# Nanobody variants against a winged helix-turn-helix protein

The target is a winged helix-turn-helix domain-containing protein from Nitrospirota.

Target sequence: MKPRVSWDTLVRGNSEGRAMVDEQTIEDRIIETVSRSPGCLIEELALECPGLTWNQVFLAVDRLSRTGQLLLSRKGPGVYAVRVAAP

Starting nanobody (VHH), numbered sequentially along the chain: EVQLLESGGGEVQPGGSLRLSCAASGFTLSSYAMSWYRQAPGKQREWVSHITIGGLVFYAESVKGRFTISRDNAKNTLYLQMSSLRAEDTAVYYCARISDSSTNVLDVWGQGTLVTVKP

All structures here are predicted, and every verdict on binding is computed from their interfaces rather than measured.

## Round 1: L56I/V57Y

In the binder's CDR2, L56 rests against target D62, L72 and Y80, while the backbone of V57 hydrogen-bonds to that same tyrosine. The prediction for L56I/V57Y is probably a worse binder, so the starting sequence remains the working design.

The variant has no reliable placement on the target. Branching closer to the backbone at 56 or extra bulk at 57 could disturb the fit around target Y80, but the effects cannot be separated.

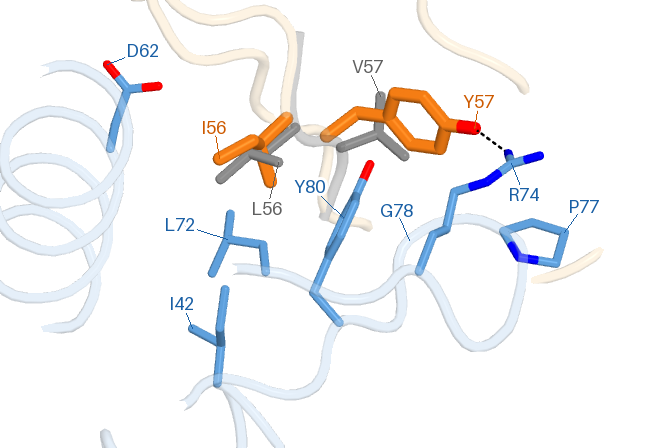
L56I/V57Y near target D62, L72 and Y80, with old side chains in gray, new ones in orange and target residues in blue. Throughout, dashed lines are the polar contacts of just the one model drawn; some don't hold up in repeat predictions, and the text doesn't count them.

## Round 2: I53S/F58I

Binder I53 only grazes target D62, whereas binder F58, also in CDR2, lies against target I42, F58 and Y80. With I53S/F58I, the predicted association seems to deteriorate, and neither mutation is kept.

No dependable bound arrangement emerges. Losing an aromatic ring from a hydrophobic cluster is a plausible cause, although the serine may contribute.

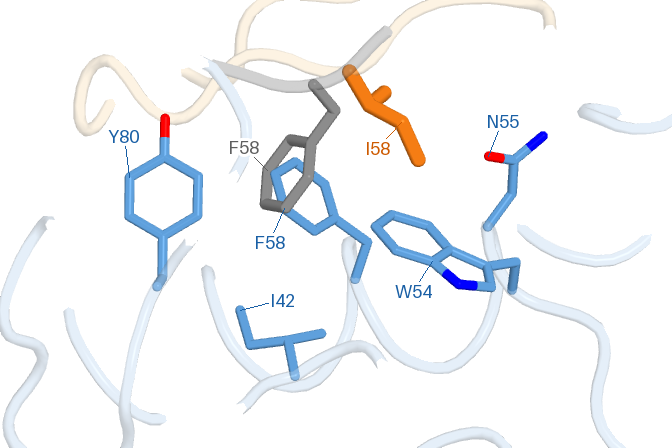
Binder mutation F58I beside target I42, F58 and Y80.

## Round 3: H50Y/T52K

In CDR2, H50 touches target F58, and T52 sits against target D62 and hydrogen-bonds to it. H50Y/T52K comes out as a large predicted regression from the working design and is dropped.

The model cannot place this variant with confidence. Lysine could in principle pair with aspartate, but both new side chains are larger than the old ones and may not fit so close to the target helix.

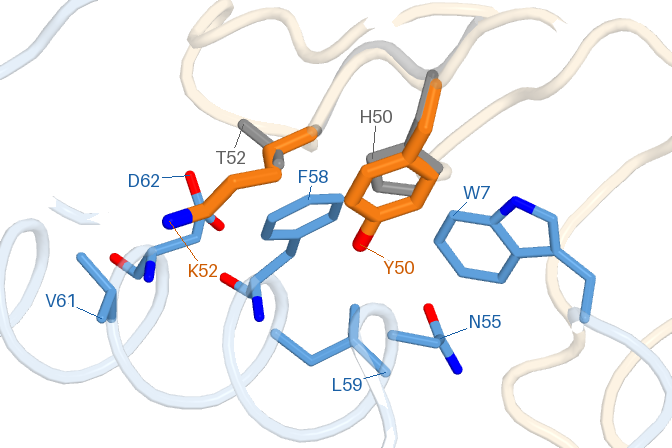
H50Y/T52K laid onto the earlier design's pose, with target W7, F58 and D62.

## Round 4: T52S/T103S

Binder T52 contacts and hydrogen-bonds to target D62, while T103 in CDR3 has no consistent partner. Relative to the working design, T52S/T103S is predicted to make a far better binder, and it becomes the new working design.

S52 keeps the threonine's interactions, and S103 still lacks a steady contact. The pose shifts, bringing binder I53 against target R66 and binder N104 against target L59. Binder Y37 loses its hydrogen bond to the target W7 backbone, I98 leaves that tryptophan, and N104 stops packing against target N55. Removing a methyl group at 52 may let CDR2 settle differently while retaining its hydroxyl, but the gain belongs to the pair.

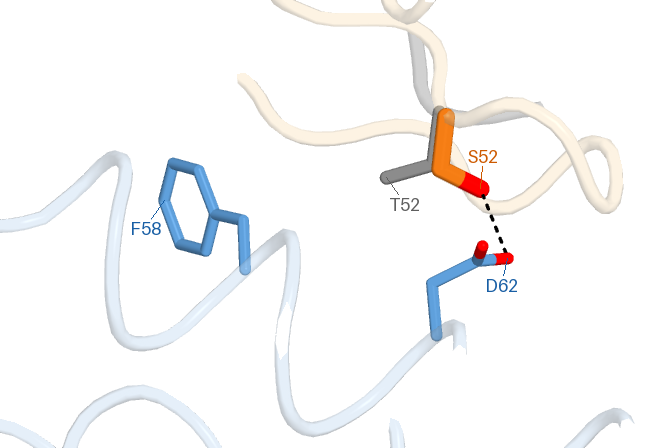
T52S next to target F58 and D62.

## Round 5: G54S/V57I

Both CDR2 residues hydrogen-bond through their backbones, G54 to target D62 and V57 to target Y80. G54S/V57I is modelled as probably a much worse binder and is not carried forward.

There is no trustworthy complex to inspect. Glycine allows tight approaches and backbone angles that other residues resist, so serine may strain the loop, though an effect of isoleucine cannot be excluded.

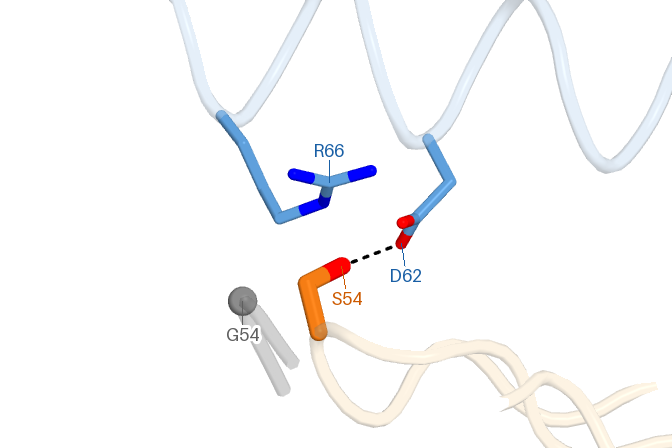
G54S with target D62 and R66.

## Round 6: G54E

This mutation changes only G54, whose backbone bonds to target D62. With G54E, the computed association seems to deteriorate sharply, and the glycine stays.

The variant finds no convincing position on the target. Glutamate adds both bulk and negative charge beside an aspartate, and either could be unfavorable.

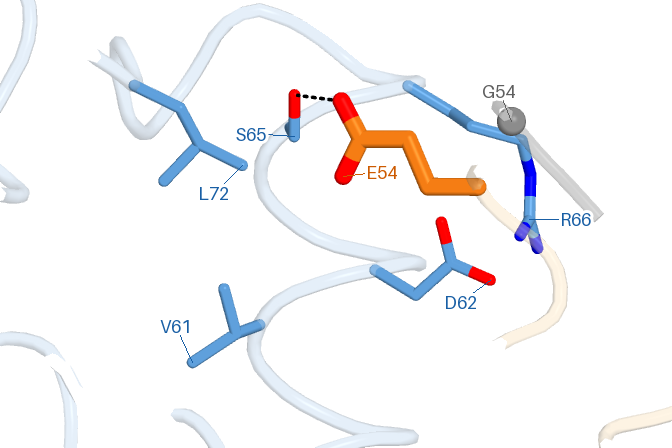
G54E among target D62, S65 and R66.

## Round 7: G55V/S103K

G55 in CDR2 brushes target D62 and Y80, and S103 in CDR3 makes no lasting contact. G55V/S103K registers as a large predicted step back from the working design, which is unchanged.

V55 makes the same faint contacts as glycine, K103 just reaches target A19, and binder N104 loses its contact with target L59. These small differences do not readily explain so large a drop. Valine may fit poorly in the CDR2 turn, but it is not tested alone.

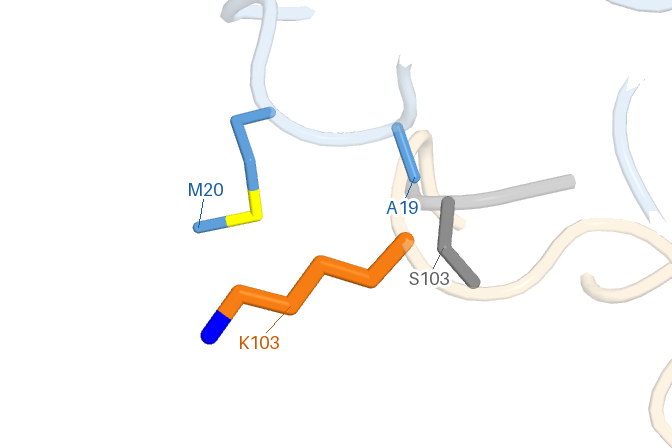
S103K near target A19 and M20.

## Round 8: V57L

Binder V57 holds target Y80 through a main-chain hydrogen bond. Relative to the working design, V57L gives a roughly equivalent binder in the prediction, and valine is retained.

L57 preserves the bond, which suggests that the backbone matters more here than the choice between these aliphatic side chains. In CDR3, I98 replaces N104 against target L59, and N104 gains a hydrogen bond to target T53.

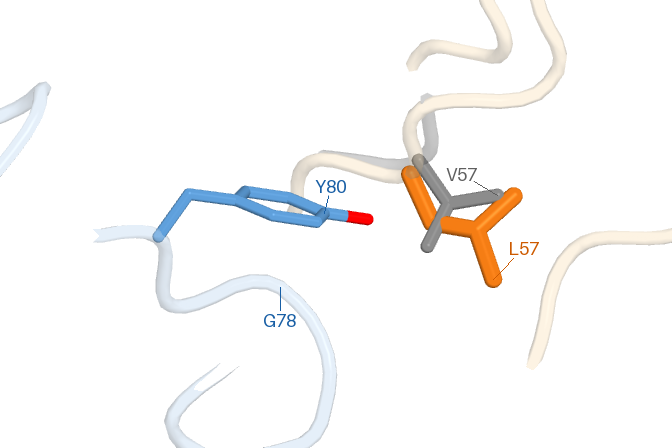
V57L alongside target G78 and Y80.

## Round 9: N104G

N104 in CDR3 leans on Q56 and L59 in a target helix. The model marks N104G as probably a far better binder, and the mutation joins the working design.

The pose shifts, and the G104 backbone hydrogen-bonds to target N55. Binder S103 gains a backbone hydrogen bond to target Q56, while binder I98 settles against target L59. Removing the side chain likely lets the loop's main chain approach the helix and bond to it directly.

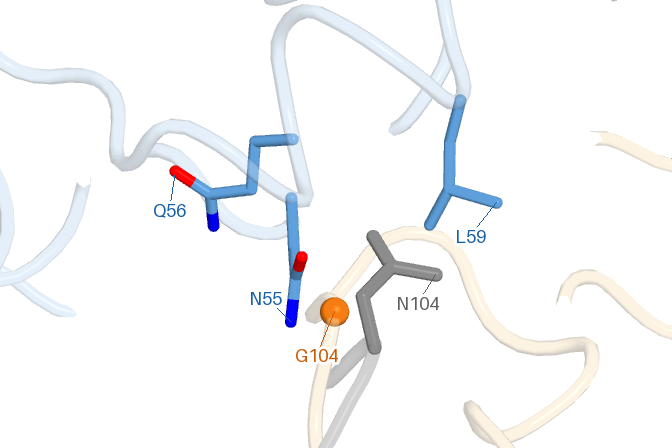
N104G with target N55, Q56 and L59.

## Round 10: L56Y/S102W

Binder L56 lies against target D62, L72 and Y80. S102 in CDR3 touches target E23 and hydrogen-bonds to the target backbone at V21 and E23. With L56Y/S102W, the modelled association seems to weaken greatly, and the pair is discarded.

The binding geometry is too uncertain to read. Either aromatic ring could crowd its site, and tryptophan also removes the hydroxyl that bonds to the target backbone.

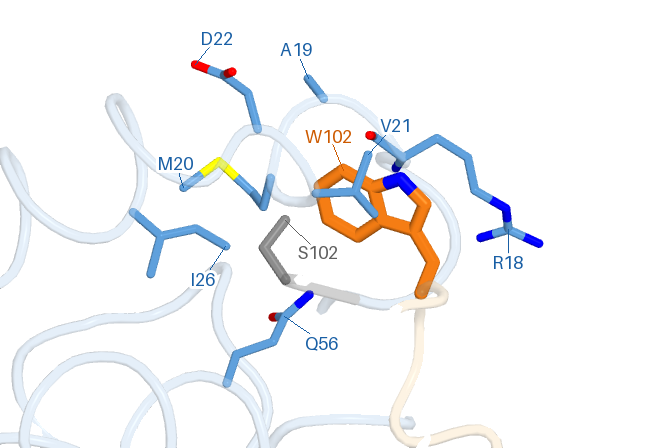
S102W laid onto the earlier design's pose, near target M20, V21, D22 and I26.

## Round 11: I53D/S102K

Binder I53 rests on target R66, and binder S102 bonds to the backbone of target V21 and E23. I53D/S102K is a predicted regression from the working design and is not adopted.

D53 forms a salt bridge with target R66, and K102 forms one with target E23 while lying against it. However, D53 also sits near the like charge of target D62, and the serine's hydrogen bonds are gone. Those costs may outweigh the new charge pairs.

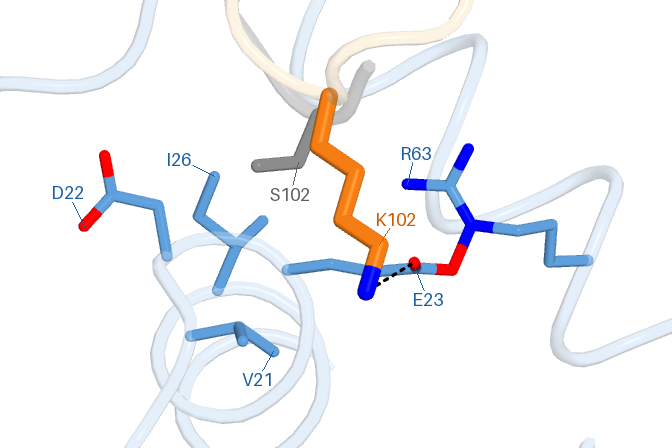
S102K beside target V21, D22 and E23.

## Round 12: H50D

H50, at the start of CDR2, contacts the ring of target F58. H50D is computed to be probably a neutral change, so histidine remains.

D50 still touches that ring and adds a hydrogen bond to target W54. As the pose shifts, binder A33 and S52 meet target F58, and binder F58 meets target W54. Binder W47, Y59 and I98 lose their contacts with target F58, G78 and N55, respectively. The gains and losses appear to cancel.

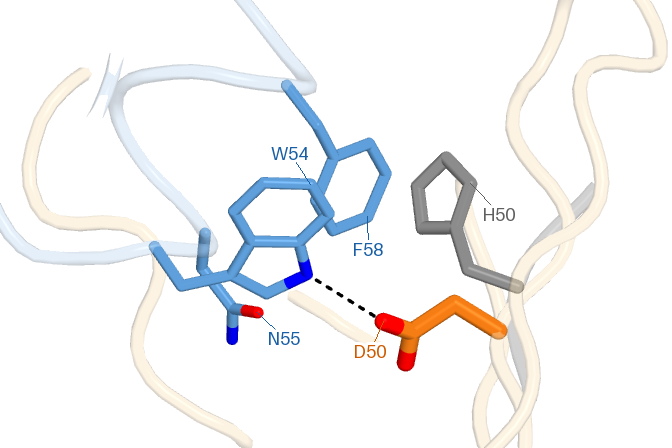
H50D with target W54, N55 and F58.

## Round 13: G54E

G54 still bonds through its backbone to target D62, but the working design now carries G104. Relative to this design, G54E is expected to make a poorer binder, and it is left out.

This time the contacts can be read. E54 keeps the backbone bond, presses against target D62 and R66, and hydrogen-bonds to target S65. Its carboxylate also lies near that of target D62, so repulsion or the loss of glycine's flexibility may cost more than the added contacts return.

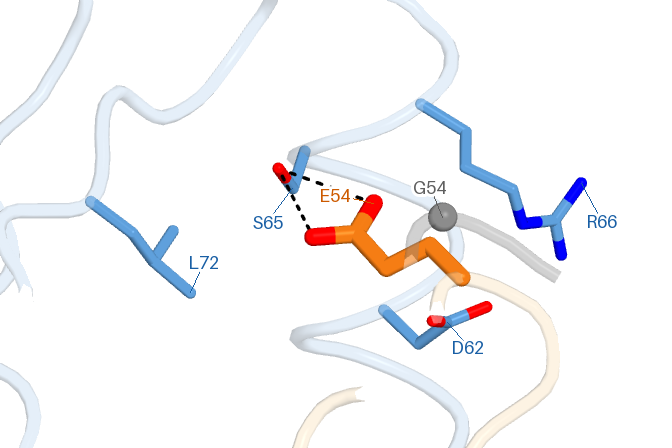
G54E near target D62, S65, R66 and L72.

## Round 14: S102N/G104N

In CDR3, S102 bonds to the backbone of target V21 and E23, and the G104 backbone bonds to target N55. S102N/G104N amounts to a major computed regression from the working design, which keeps both residues.

In a shifted pose, N102 trades the serine's contacts for a backbone hydrogen bond to target Q56, while binder S103 loses its own bond there. N104 touches and hydrogen-bonds to target N55. Undoing round 9 plausibly explains some of the loss, but the share of each mutation is unknown.

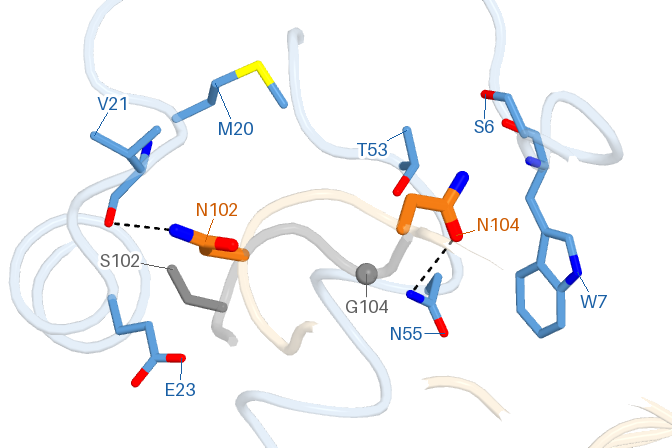
S102N/G104N with target V21, E23 and N55.

## Round 15: G54R/S102N

Binder G54 links CDR2 to target D62, while binder S102 links CDR3 to target V21 and E23. The prediction rates G54R/S102N as probably a much worse binder, and neither mutation is taken up.

No well-defined complex results. Arginine offers a charge complementary to the aspartate, so its bulk may be the problem, though the accompanying asparagine could also be responsible.

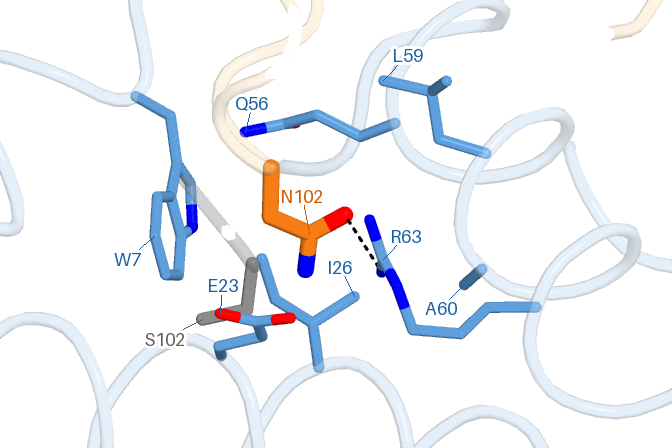
S102N among target E23, I26, Q56 and L59.

## Round 16: L56Y

Binder L56 spans D62 on a target helix and L72 and Y80 on the target's strands. With L56Y alone, the predicted association seems to deteriorate severely, so leucine stays.

Y56 retains contact with target L72 and Y80 and hydrogen-bonds to target S65, but no longer rests on D62. The pose shifts, and binder I98 parts from target N55. The site seems sized for leucine, and this mutation could by itself account for round 10.

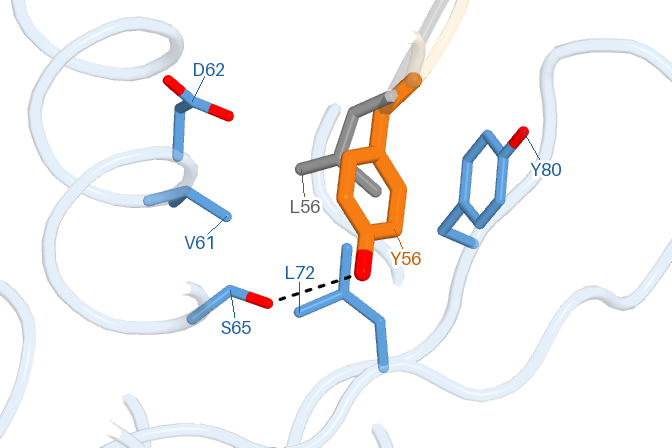
L56Y beside target D62, S65, L72 and Y80.

## Round 17: G104P

Binder G104 uses its main chain to hydrogen-bond to target N55. G104P is modelled as a large regression from the working design and is set aside.

The nanobody adopts a different pose, with P104 against target I42, F58, L72 and Y80, the patch that CDR2 otherwise covers. Proline restricts the backbone and lacks an amide hydrogen, so it probably cannot support the earlier CDR3 arrangement.

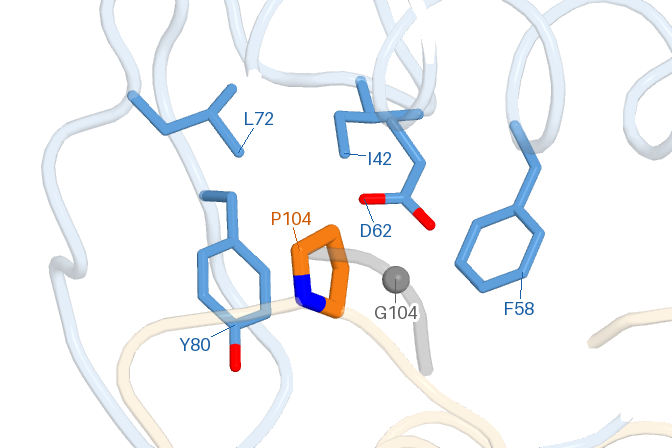
G104P with target I42, F58, L72 and Y80, the old binder laid onto the new pose.

## Round 18: S52T/G54S

Binder S52 and G54 both hydrogen-bond to target D62, through side chain and backbone respectively. Relative to the working design, S52T/G54S yields a poorer predicted binder and is not kept.

These bonds survive, and S54 adds a side-chain bond to target D62 and a contact with target R66. The pose shifts: binder R45 replaces W47 against target W7, and binder H50 bonds to target N55. The contacts offer no clear explanation, although extra bulk at either position may unseat CDR2.

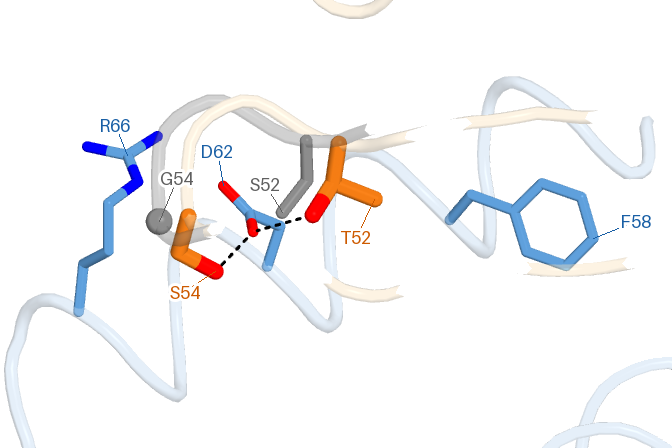
S52T/G54S near target F58, D62 and R66.

## The best design and what the target favors

The best design in the series is that of round 9, which carries T52S/T103S/N104G. It is predicted to bind far better than the starting nanobody, and its interface is modelled with confidence.

Final sequence: EVQLLESGGGEVQPGGSLRLSCAASGFTLSSYAMSWYRQAPGKQREWVSHISIGGLVFYAESVKGRFTISRDNAKNTLYLQMSSLRAEDTAVYYCARISDSSSGVLDVWGQGTLVTVKP

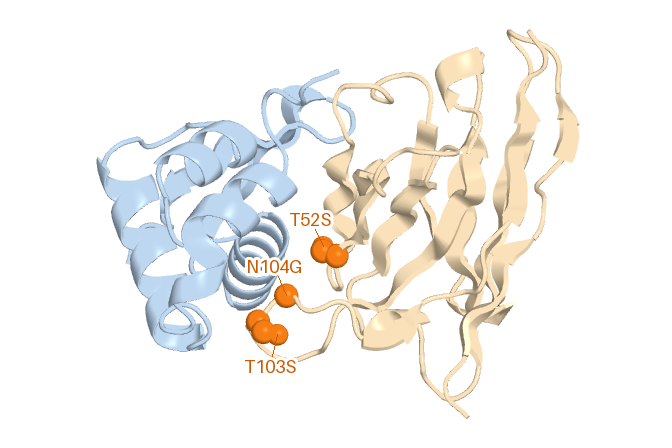
The whole final complex, with the target in pale blue, the binder in pale orange and side chains that differ from the start as orange spheres.

The predictions favor a compact CDR2 against target D62, with a small hydroxyl side chain at binder position 52 and glycine at 54. Serine is the preferred residue at 52, although it is never tested alone. Beside these, binder L56 and F58 cover the hydrophobic patch of target I42, F58, L72 and Y80, where leucine and an aromatic ring appear to suit. Binder I53 rests on target R66. Position 57 works through its backbone and accepts valine or leucine, and position 50 accepts histidine or aspartate.

In CDR3, the predictions favor small residues that allow hydrogen bonds involving the backbone. Glycine at 104, facing target N55, has the clearest support, alongside binder S103 at target Q56 and binder S102 at target V21 and E23. Binder I98 adds packing against target N55 and L59. In the framework, Y37 and W47 contact target W7 and K64 pairs with target E43, though no round tests these positions.

The predictions disfavor every replacement tried for binder G54 or G104, tyrosine at 56, and all the paired mutations that enlarge residue 52 or 102. Extra salt bridges or hydrogen bonds do not rescue such variants, so a close fit of both loops appears to matter more than additional side-chain contacts.